Changing a minibinder against a cyclophilin-like fold protein

The target is a cyclophilin-like fold protein from Prolixibacteraceae, or possibly one domain of it.

Target sequence: MKIRIHSKNTVLTATLNESKTAINFAALLPVNLNLDDYGQSSKISKLAQRLDVTDADDGFAPKAGDIIYFAPLGNIAIFYEDVKYSSGLIKIGELDGNAKALKAIENIKARIDLTEQDAYNVLSMLKNKELQEDE

Starting binder sequence: SERFKGLDPRFVVENPDPYAEQSVEFGLPEDAEDMAEFLREMGLPEEAEELLRKVREARERKARQ

Co-folded model of the target and the binder:
């Protein structure tokens, strides 16, 4: 599923995976996020809602381009460097292009949205997940 | 328990440093107490107190910058 990350002069695209956590994130779109640099490795913003992490693995070792949810605080992060494994990191997607270009940008005021086609797909995916849980 | 839907407490208690660092920078004031209460509910009261200590230490380091 493709998402768009609109900033002042740039539009980036990313691809979400099919995890429940990623679908939950897509269902919040569109959102406005103020992404600030963290640890010289990622741009981070708090989400207004916590995502469902029921099926998630214990943690992850992020790579440049990964879009990660930090479950304990409900933060969304876009990594531009590789980082060692940490608990509570859940991969939900990845940037389509050059993530290392984010390093030079101190703060990103972003609007993140879906295409109209993918907005329809999210509704279908939520319906299918609910039906499977009932079985 | 619905506050932390699906969260495994091991995400926090095995290494609280990432939580503490991000809590200072991106957390709400009540987040650490809410997490500590969740840990106590899960039977981890010592880990809850350790988390709060780590958060306080991280806040103090930030205040010195």
């Amino acid at each position: 599923m493709k998402i768009r990350i609109h900033s002042k002069n740039t539009v980036l695209t990313a691809t979400l995976n099919e995890s429940k956590t990623a679908i939950n994130f897509a269902a919040l779109l569109p959102v406005n996020l103020n992404l600030d640099d963290y640890g010289q490795s990622s741009k981070i913003s708090k989400l207004a809602q916590r995502l469902d992490v029921t099926d998630a693995d214990d943690g992850f070792a992020p790579k440049a381009g990964d879009i990660i949810y930090f479950a304990p605080l409900g933060n969304i992060a876009i990594f531009y460097e590789d980082v060692k494994y940490s608990s509570g990191l859940i991969k939900i997607g990845e940037l389509d292009g050059n993530a290392k270009a984010l390093k030079a940008i101190e703060n990103i005021k972003a609007r993140i949205d879906l295409t109209e086609q993918d907005a329809y797909n999210v509704l279908s995916m939520l319906k299918n997940k609910e039906l499977q849980e009932d079985e | 328990s619905e506050r932390f839907k699906g969260l495994d407490p091991r995400f926090v208690v095995e290494n609280p440093d990432p939580y503490a660092e991000q809590s200072v920078e991106f957390g709400l004031p009540e987040d650490a107490e809410d997490m500590a209460e969740f840990l106590r509910e899960m039977g981890l009261p010592e880990e809850a107190e350790e988390l709060l200590r780590k958060v306080r230490e991280a806040r103090e380091r930030k205040a010195r910058q």

All the structures and outcomes here were computed, and none was measured in an experiment.

The first variant changed the binder's Phe4 to Glu and, all told, was predicted to bind more weakly than the starting design, which served as the reference. An aromatic loop residue became an acid, but neither design settled reliably on the target, so no contact could explain the result.

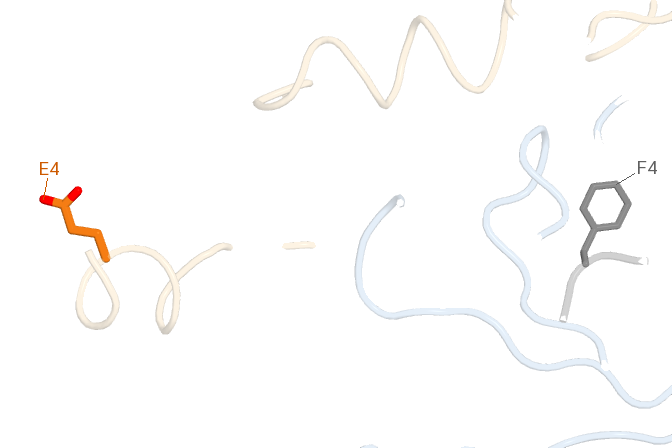
Phe4 to Glu, with the old binder overlaid on the new pose and no target residue close enough to draw; close-ups show old side chains in gray, new ones in orange and target residues in blue. Throughout, dashed lines are the polar contacts of just the one model drawn; only those that persist from model to model count as bonds in the text.

Once Phe11 to Val was introduced in the first helix, the design became a weaker binder in the model. Valine kept the position hydrophobic but is short and branches next to the backbone, which helices tolerate poorly. The binder's placement remained uncertain.

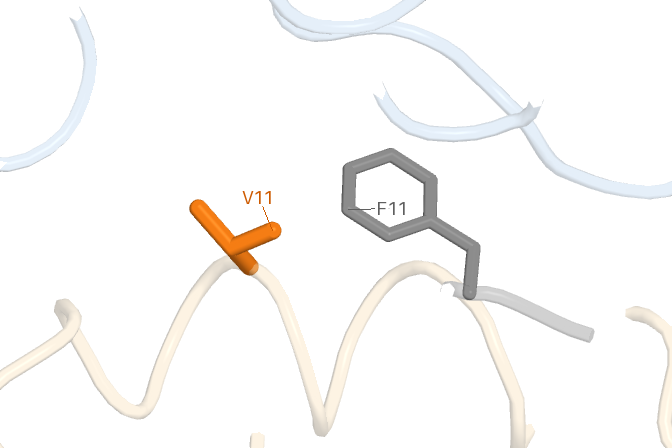
Phe11 to Val, old binder overlaid on the new pose, with no target residue near enough to show.

Asp31 to Met, in the second helix, sent predicted affinity down. It traded a negative charge for a flexible, nonpolar side chain, with no dependable interface on either side of the change.

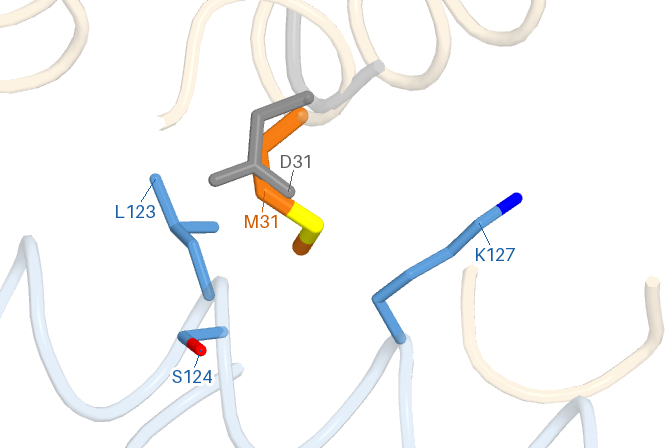
Asp31 to Met, old binder overlaid on the new pose, with target Leu123, Ser124 and Lys127.

With Arg10 changed to His, the binder was expected to hold the target more loosely. The first helix lost a long, positive side chain for a mostly neutral ring, and the binding site stayed unresolved.

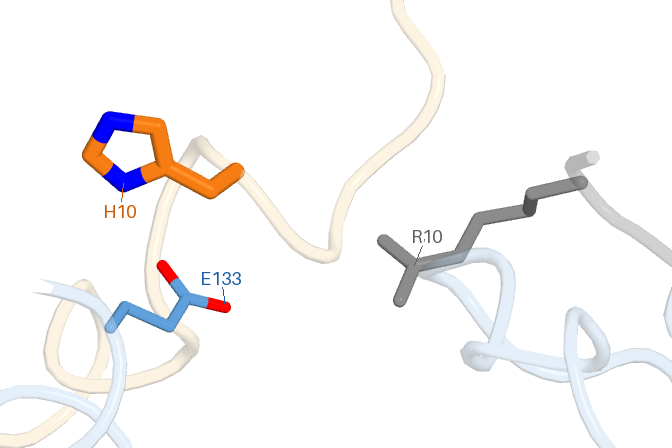
Arg10 to His, old binder overlaid on the new pose, with target Glu133.

For the Tyr19 to His variant, computed affinity declined. Histidine offered a smaller, more polar ring in the first helix, though there were no trustworthy contacts to compare.

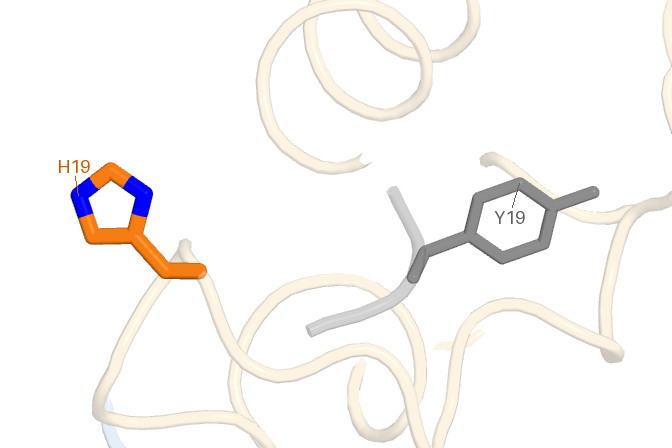
Tyr19 to His, old binder overlaid on the new pose, with no target residue in drawing range.

The prediction for Phe26 to Lys placed it below the reference. Putting a charge in place of an aromatic ring removed hydrophobic surface from the first helix, but without a settled pose I could not say whether that was the cause.

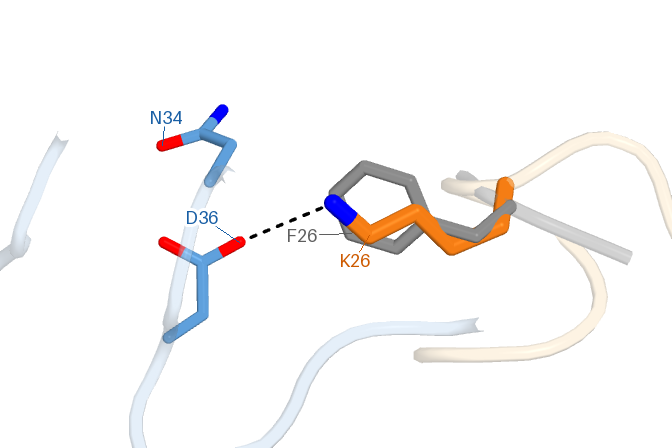
Phe26 to Lys, old binder overlaid on the new pose, with target Asn34 and Asp36.

All told, Glu21 to Leu gave weaker predicted binding. This change went the other way, making the same helix more hydrophobic, and it too left the binder without a clear site.

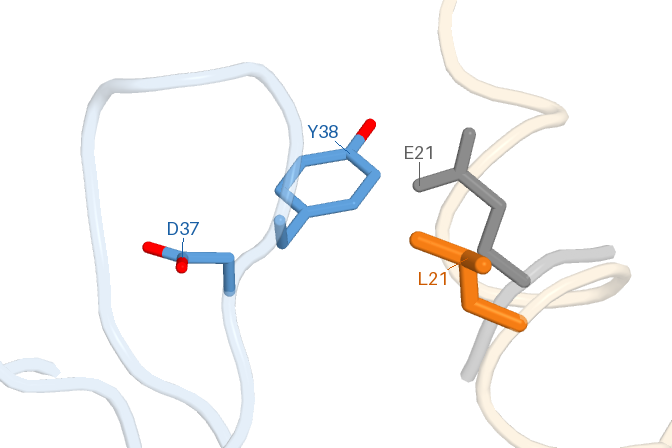
Glu21 to Leu, old binder overlaid on the new pose, with target Asp37 and Tyr38.

Changing Asp31 to Thr made for a weaker binder in the calculations. Threonine kept the position small and polar while dropping its charge. The modelled complex was again too uncertain to interpret.

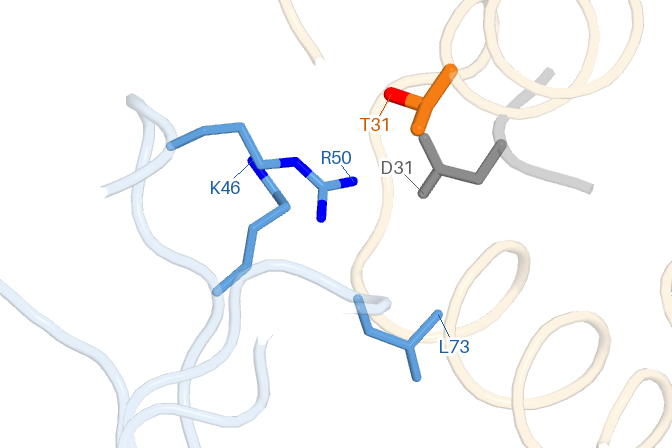
Asp31 to Thr, with target Lys46, Arg50 and Leu73.

Arg3 to Trp lowered the expected affinity. Tryptophan can bury a lot of surface when it finds a pocket, but placing one in this loop near the start of the chain produced no convincing fit.

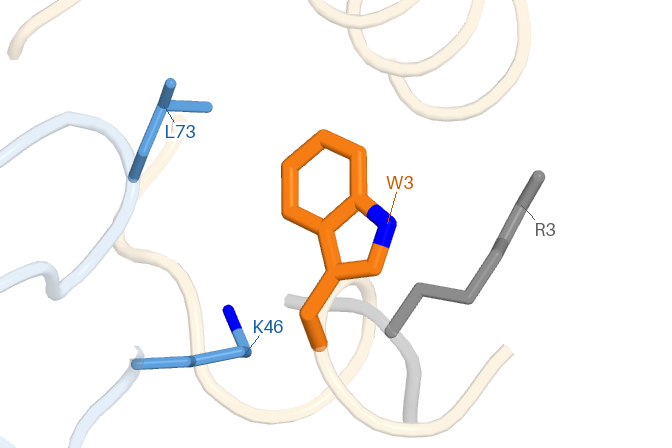
Arg3 to Trp, old binder overlaid on the new pose, with target Lys46 and Leu73.

With Arg10 changed to Asn, the binder was predicted to bind more loosely. Like histidine, asparagine shortened the side chain and gave up its positive charge, and no reliable contact showed whether either loss mattered.

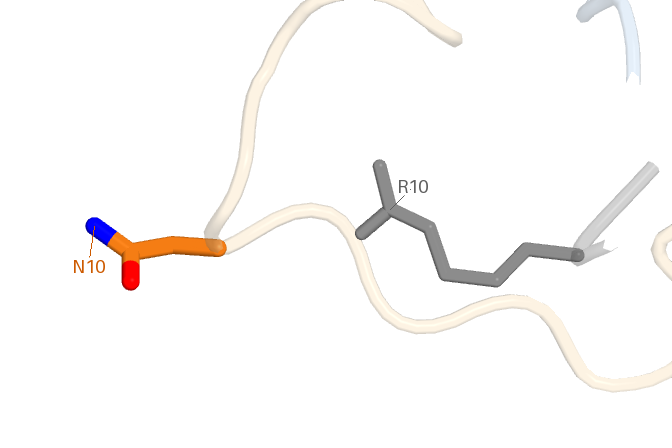
Arg10 to Asn, old binder overlaid on the new pose, with no target residue nearby to draw.

For Gln22 to Asp, modelled affinity fell. In the first helix, an amide that can both donate and accept hydrogen bonds became a shorter acid that normally only accepts them. The binder's position was still in doubt.

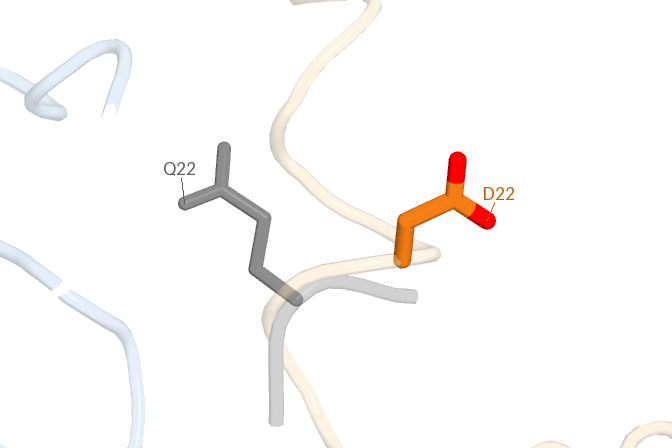
Gln22 to Asp, old binder overlaid on the new pose, with no target residue close enough to include.

Asp31 to Asn came out below the reference in predicted binding. Asparagine nearly matches aspartate in shape, so this change mostly removed the charge. All three neutral replacements here had fared worse, hinting that the acid was useful, although none gave a pose firm enough to show why.

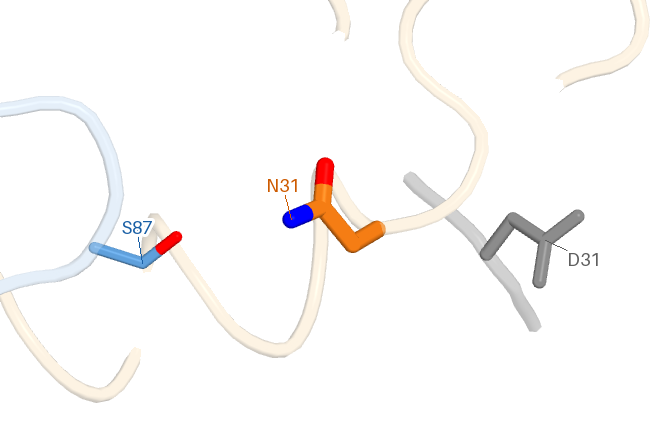
Asp31 to Asn, old binder overlaid on the new pose, with target Ser87.

Overall, the Asp8 to Asn variant was computed to bind more weakly. It made the same swap of acid for amide in a loop, and again no well-defined interface emerged. The starting design remained the reference.

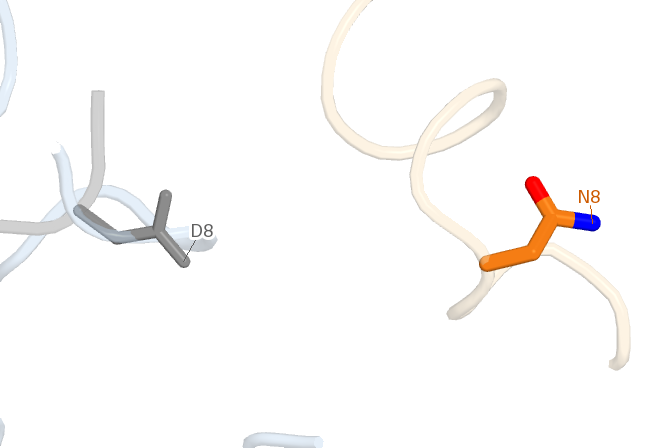
Asp8 to Asn, old binder overlaid on the new pose, with no target residue near enough to draw.

Once Phe11 to Leu was introduced, the design became a tighter binder in the model. Where the phenylalanine version had no reliable placement, this one settled with Leu11 against the target's Asp58. Simply shrinking the side chain could not be the explanation, since valine had done worse. Leucine reaches further than valine and suits a helix better, while being less bulky than phenylalanine, so it may have had the right shape for this spot. This variant became the reference.

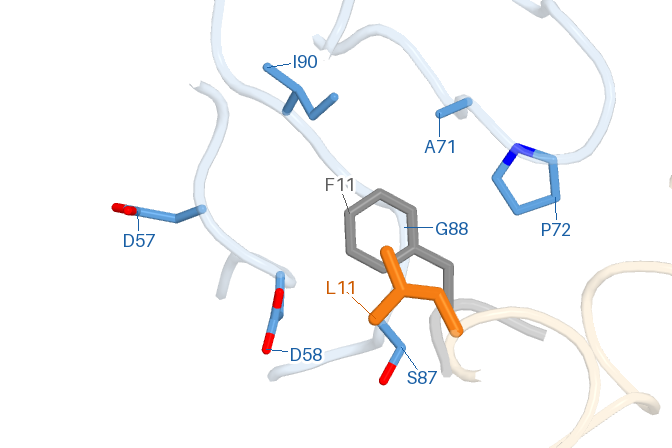
Phe11 to Leu, with target Asp57, Asp58, Ala71, Pro72, Ser87, Gly88 and Ile90.

Pro16 to Leu sent predicted affinity sharply up. Neither side chain kept a steady contact with the target, and the gains appeared next door. The binder's Glu14 formed a hydrogen bond to target Ser87, while its Asn15 bonded to the backbone of that serine and packed against target Phe70. The binder's Met35 lost contact with target Pro72.

Proline lacks the backbone hydrogen that a helix uses for bonding, so replacing it probably let the first helix present its neighbouring residues better. The change was carried forward alongside Leu11.

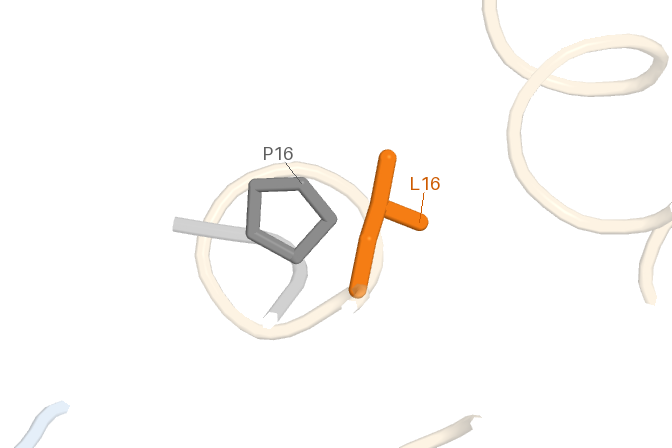
Pro16 to Leu, with no target residue close enough to be drawn.

With Glu25 changed to Leu, the binder was expected to grip the target more tightly. The glutamate had made no lasting contact, whereas the leucine rested against target Ile44, a natural hydrophobic partner. Beside it, the binder's Phe26 left target Asp36 and gained contacts with Ser45, Lys46 and Leu73. The better nonpolar packing apparently outweighed the loss of a salt bridge between binder Asp31 and target Lys46. The reference now carried all three new leucines.

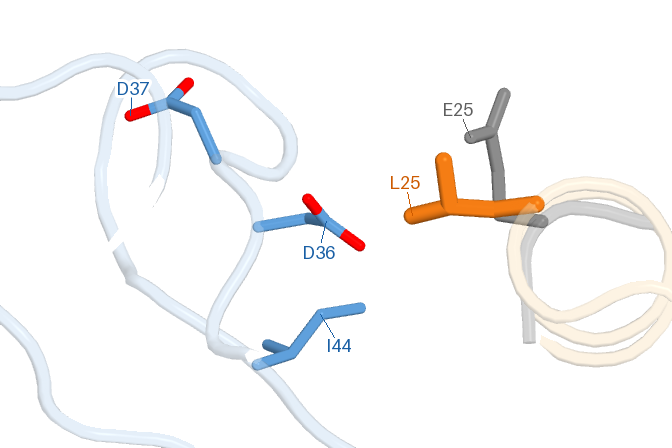
Glu25 to Leu, with target Asp36, Asp37 and Ile44.

For the Glu14 to Pro variant, predicted affinity declined. Glutamate had formed a hydrogen bond with target Ser87, which proline could not make and only grazed. Further away, the salt bridge from binder Asp31 to target Arg50 also disappeared, suggesting that a proline in this helix disturbed more than one contact. Glu14 stayed.

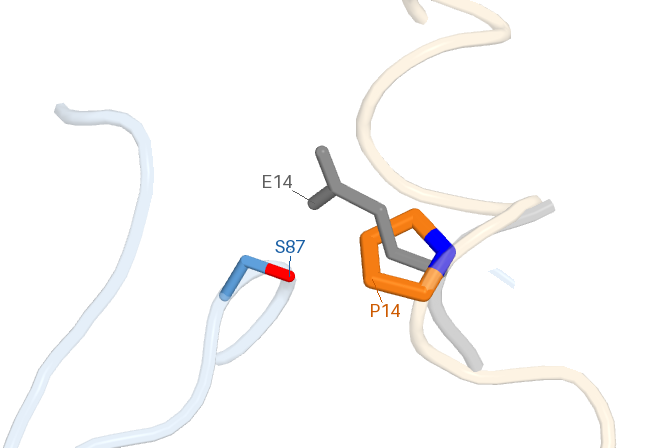
Glu14 to Pro, with target Ser87.

The prediction for Lys5 to Met put it about level with the reference. Both loop residues lay against target Leu51 and Asp52 and made a backbone-to-backbone hydrogen bond with Val53. Methionine also touched Arg50, to no clear benefit. The position seemed to depend on its backbone and a long side chain more than on charge, and Lys5 was kept.

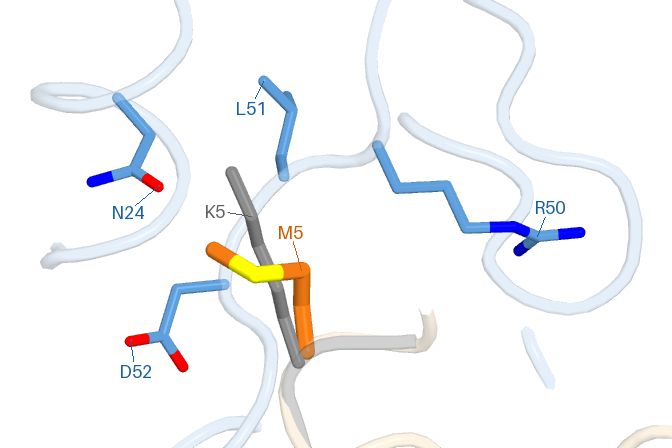
Lys5 to Met, with target Asn24, Arg50, Leu51 and Asp52.

All told, the Val12 to Met variant was predicted to bind far more weakly. Both side chains packed against target Pro72, but the surroundings shifted. The binder's Ser23 lost contact with target Leu73 while its Gln22 gained one, and binder Lys5 formed a salt bridge with target Asp52. These exchanges did not obviously account for so large a drop. The longer methionine may have unsettled a helix that sat snugly over valine, and it was not kept.

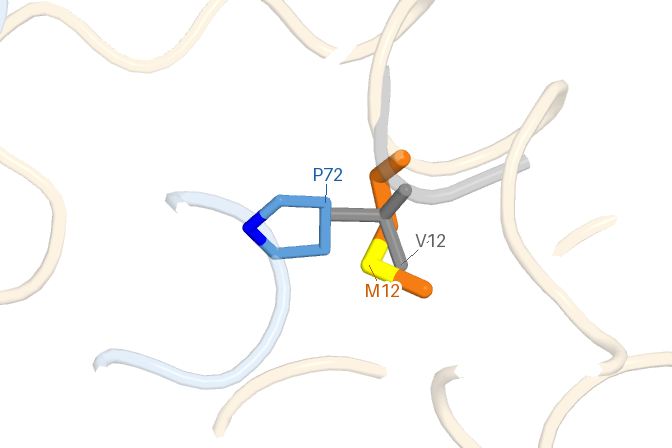
Val12 to Met, with target Pro72.

The best design overall combined Phe11 to Leu, Pro16 to Leu and Glu25 to Leu. It was predicted to bind far better than the starting design, and its interface was modelled with confidence.

Final binder sequence: SERFKGLDPRLVVENLDPYAEQSVLFGLPEDAEDMAEFLREMGLPEEAEELLRKVREARERKARQ

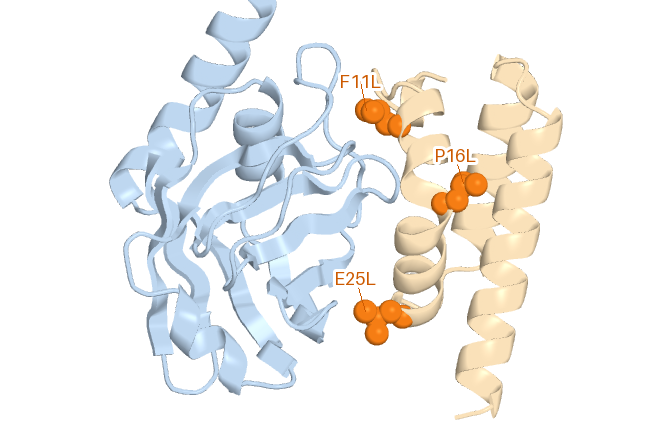
The final complex, with the target in pale blue, the binder in pale orange and the side chains that differ from the start as orange spheres.

For this target, the predictions favor a helix laid across the nonpolar side chains of Ile44, Phe70, Pro72 and Leu73. On the binder, that means leucine at 11 against target Asp58, a compact valine at 12 against Pro72, and leucine at 25 against Ile44. Position 16 does much better with leucine than proline, despite making no steady contact. In the final model, binder Pro18 also covers Phe70, Tyr19 covers Pro72 and Leu73, and the ring of Phe26 spans Ile44 to Lys46, Leu73 and Asn75.

Around that core, the model favors polar partners. Binder Glu14 and Asn15 hydrogen-bond to target Ser87, Glu21 to Tyr38 and Gln22 to Asn75, while the acid at 31 pairs with Arg50. The binder's opening loop adds Phe4 against target Arg50, Leu7 against Ala71, and a backbone bond to Val53 from position 5, where lysine and methionine serve about equally.

The clearest things to avoid, by these predictions, are methionine at 12, proline at 14 or 16, and a charged glutamate at 25. The changes that fared worse at 4, 19, 21, 22, 26 and 31 fit the final contacts, but they were tried before the binder had a settled pose and are weaker evidence. The same caution applies to binder Asp8, which sits close to the like charge of target Asp58: neutralizing it did not help in the starting design, and it was never retried in the final one.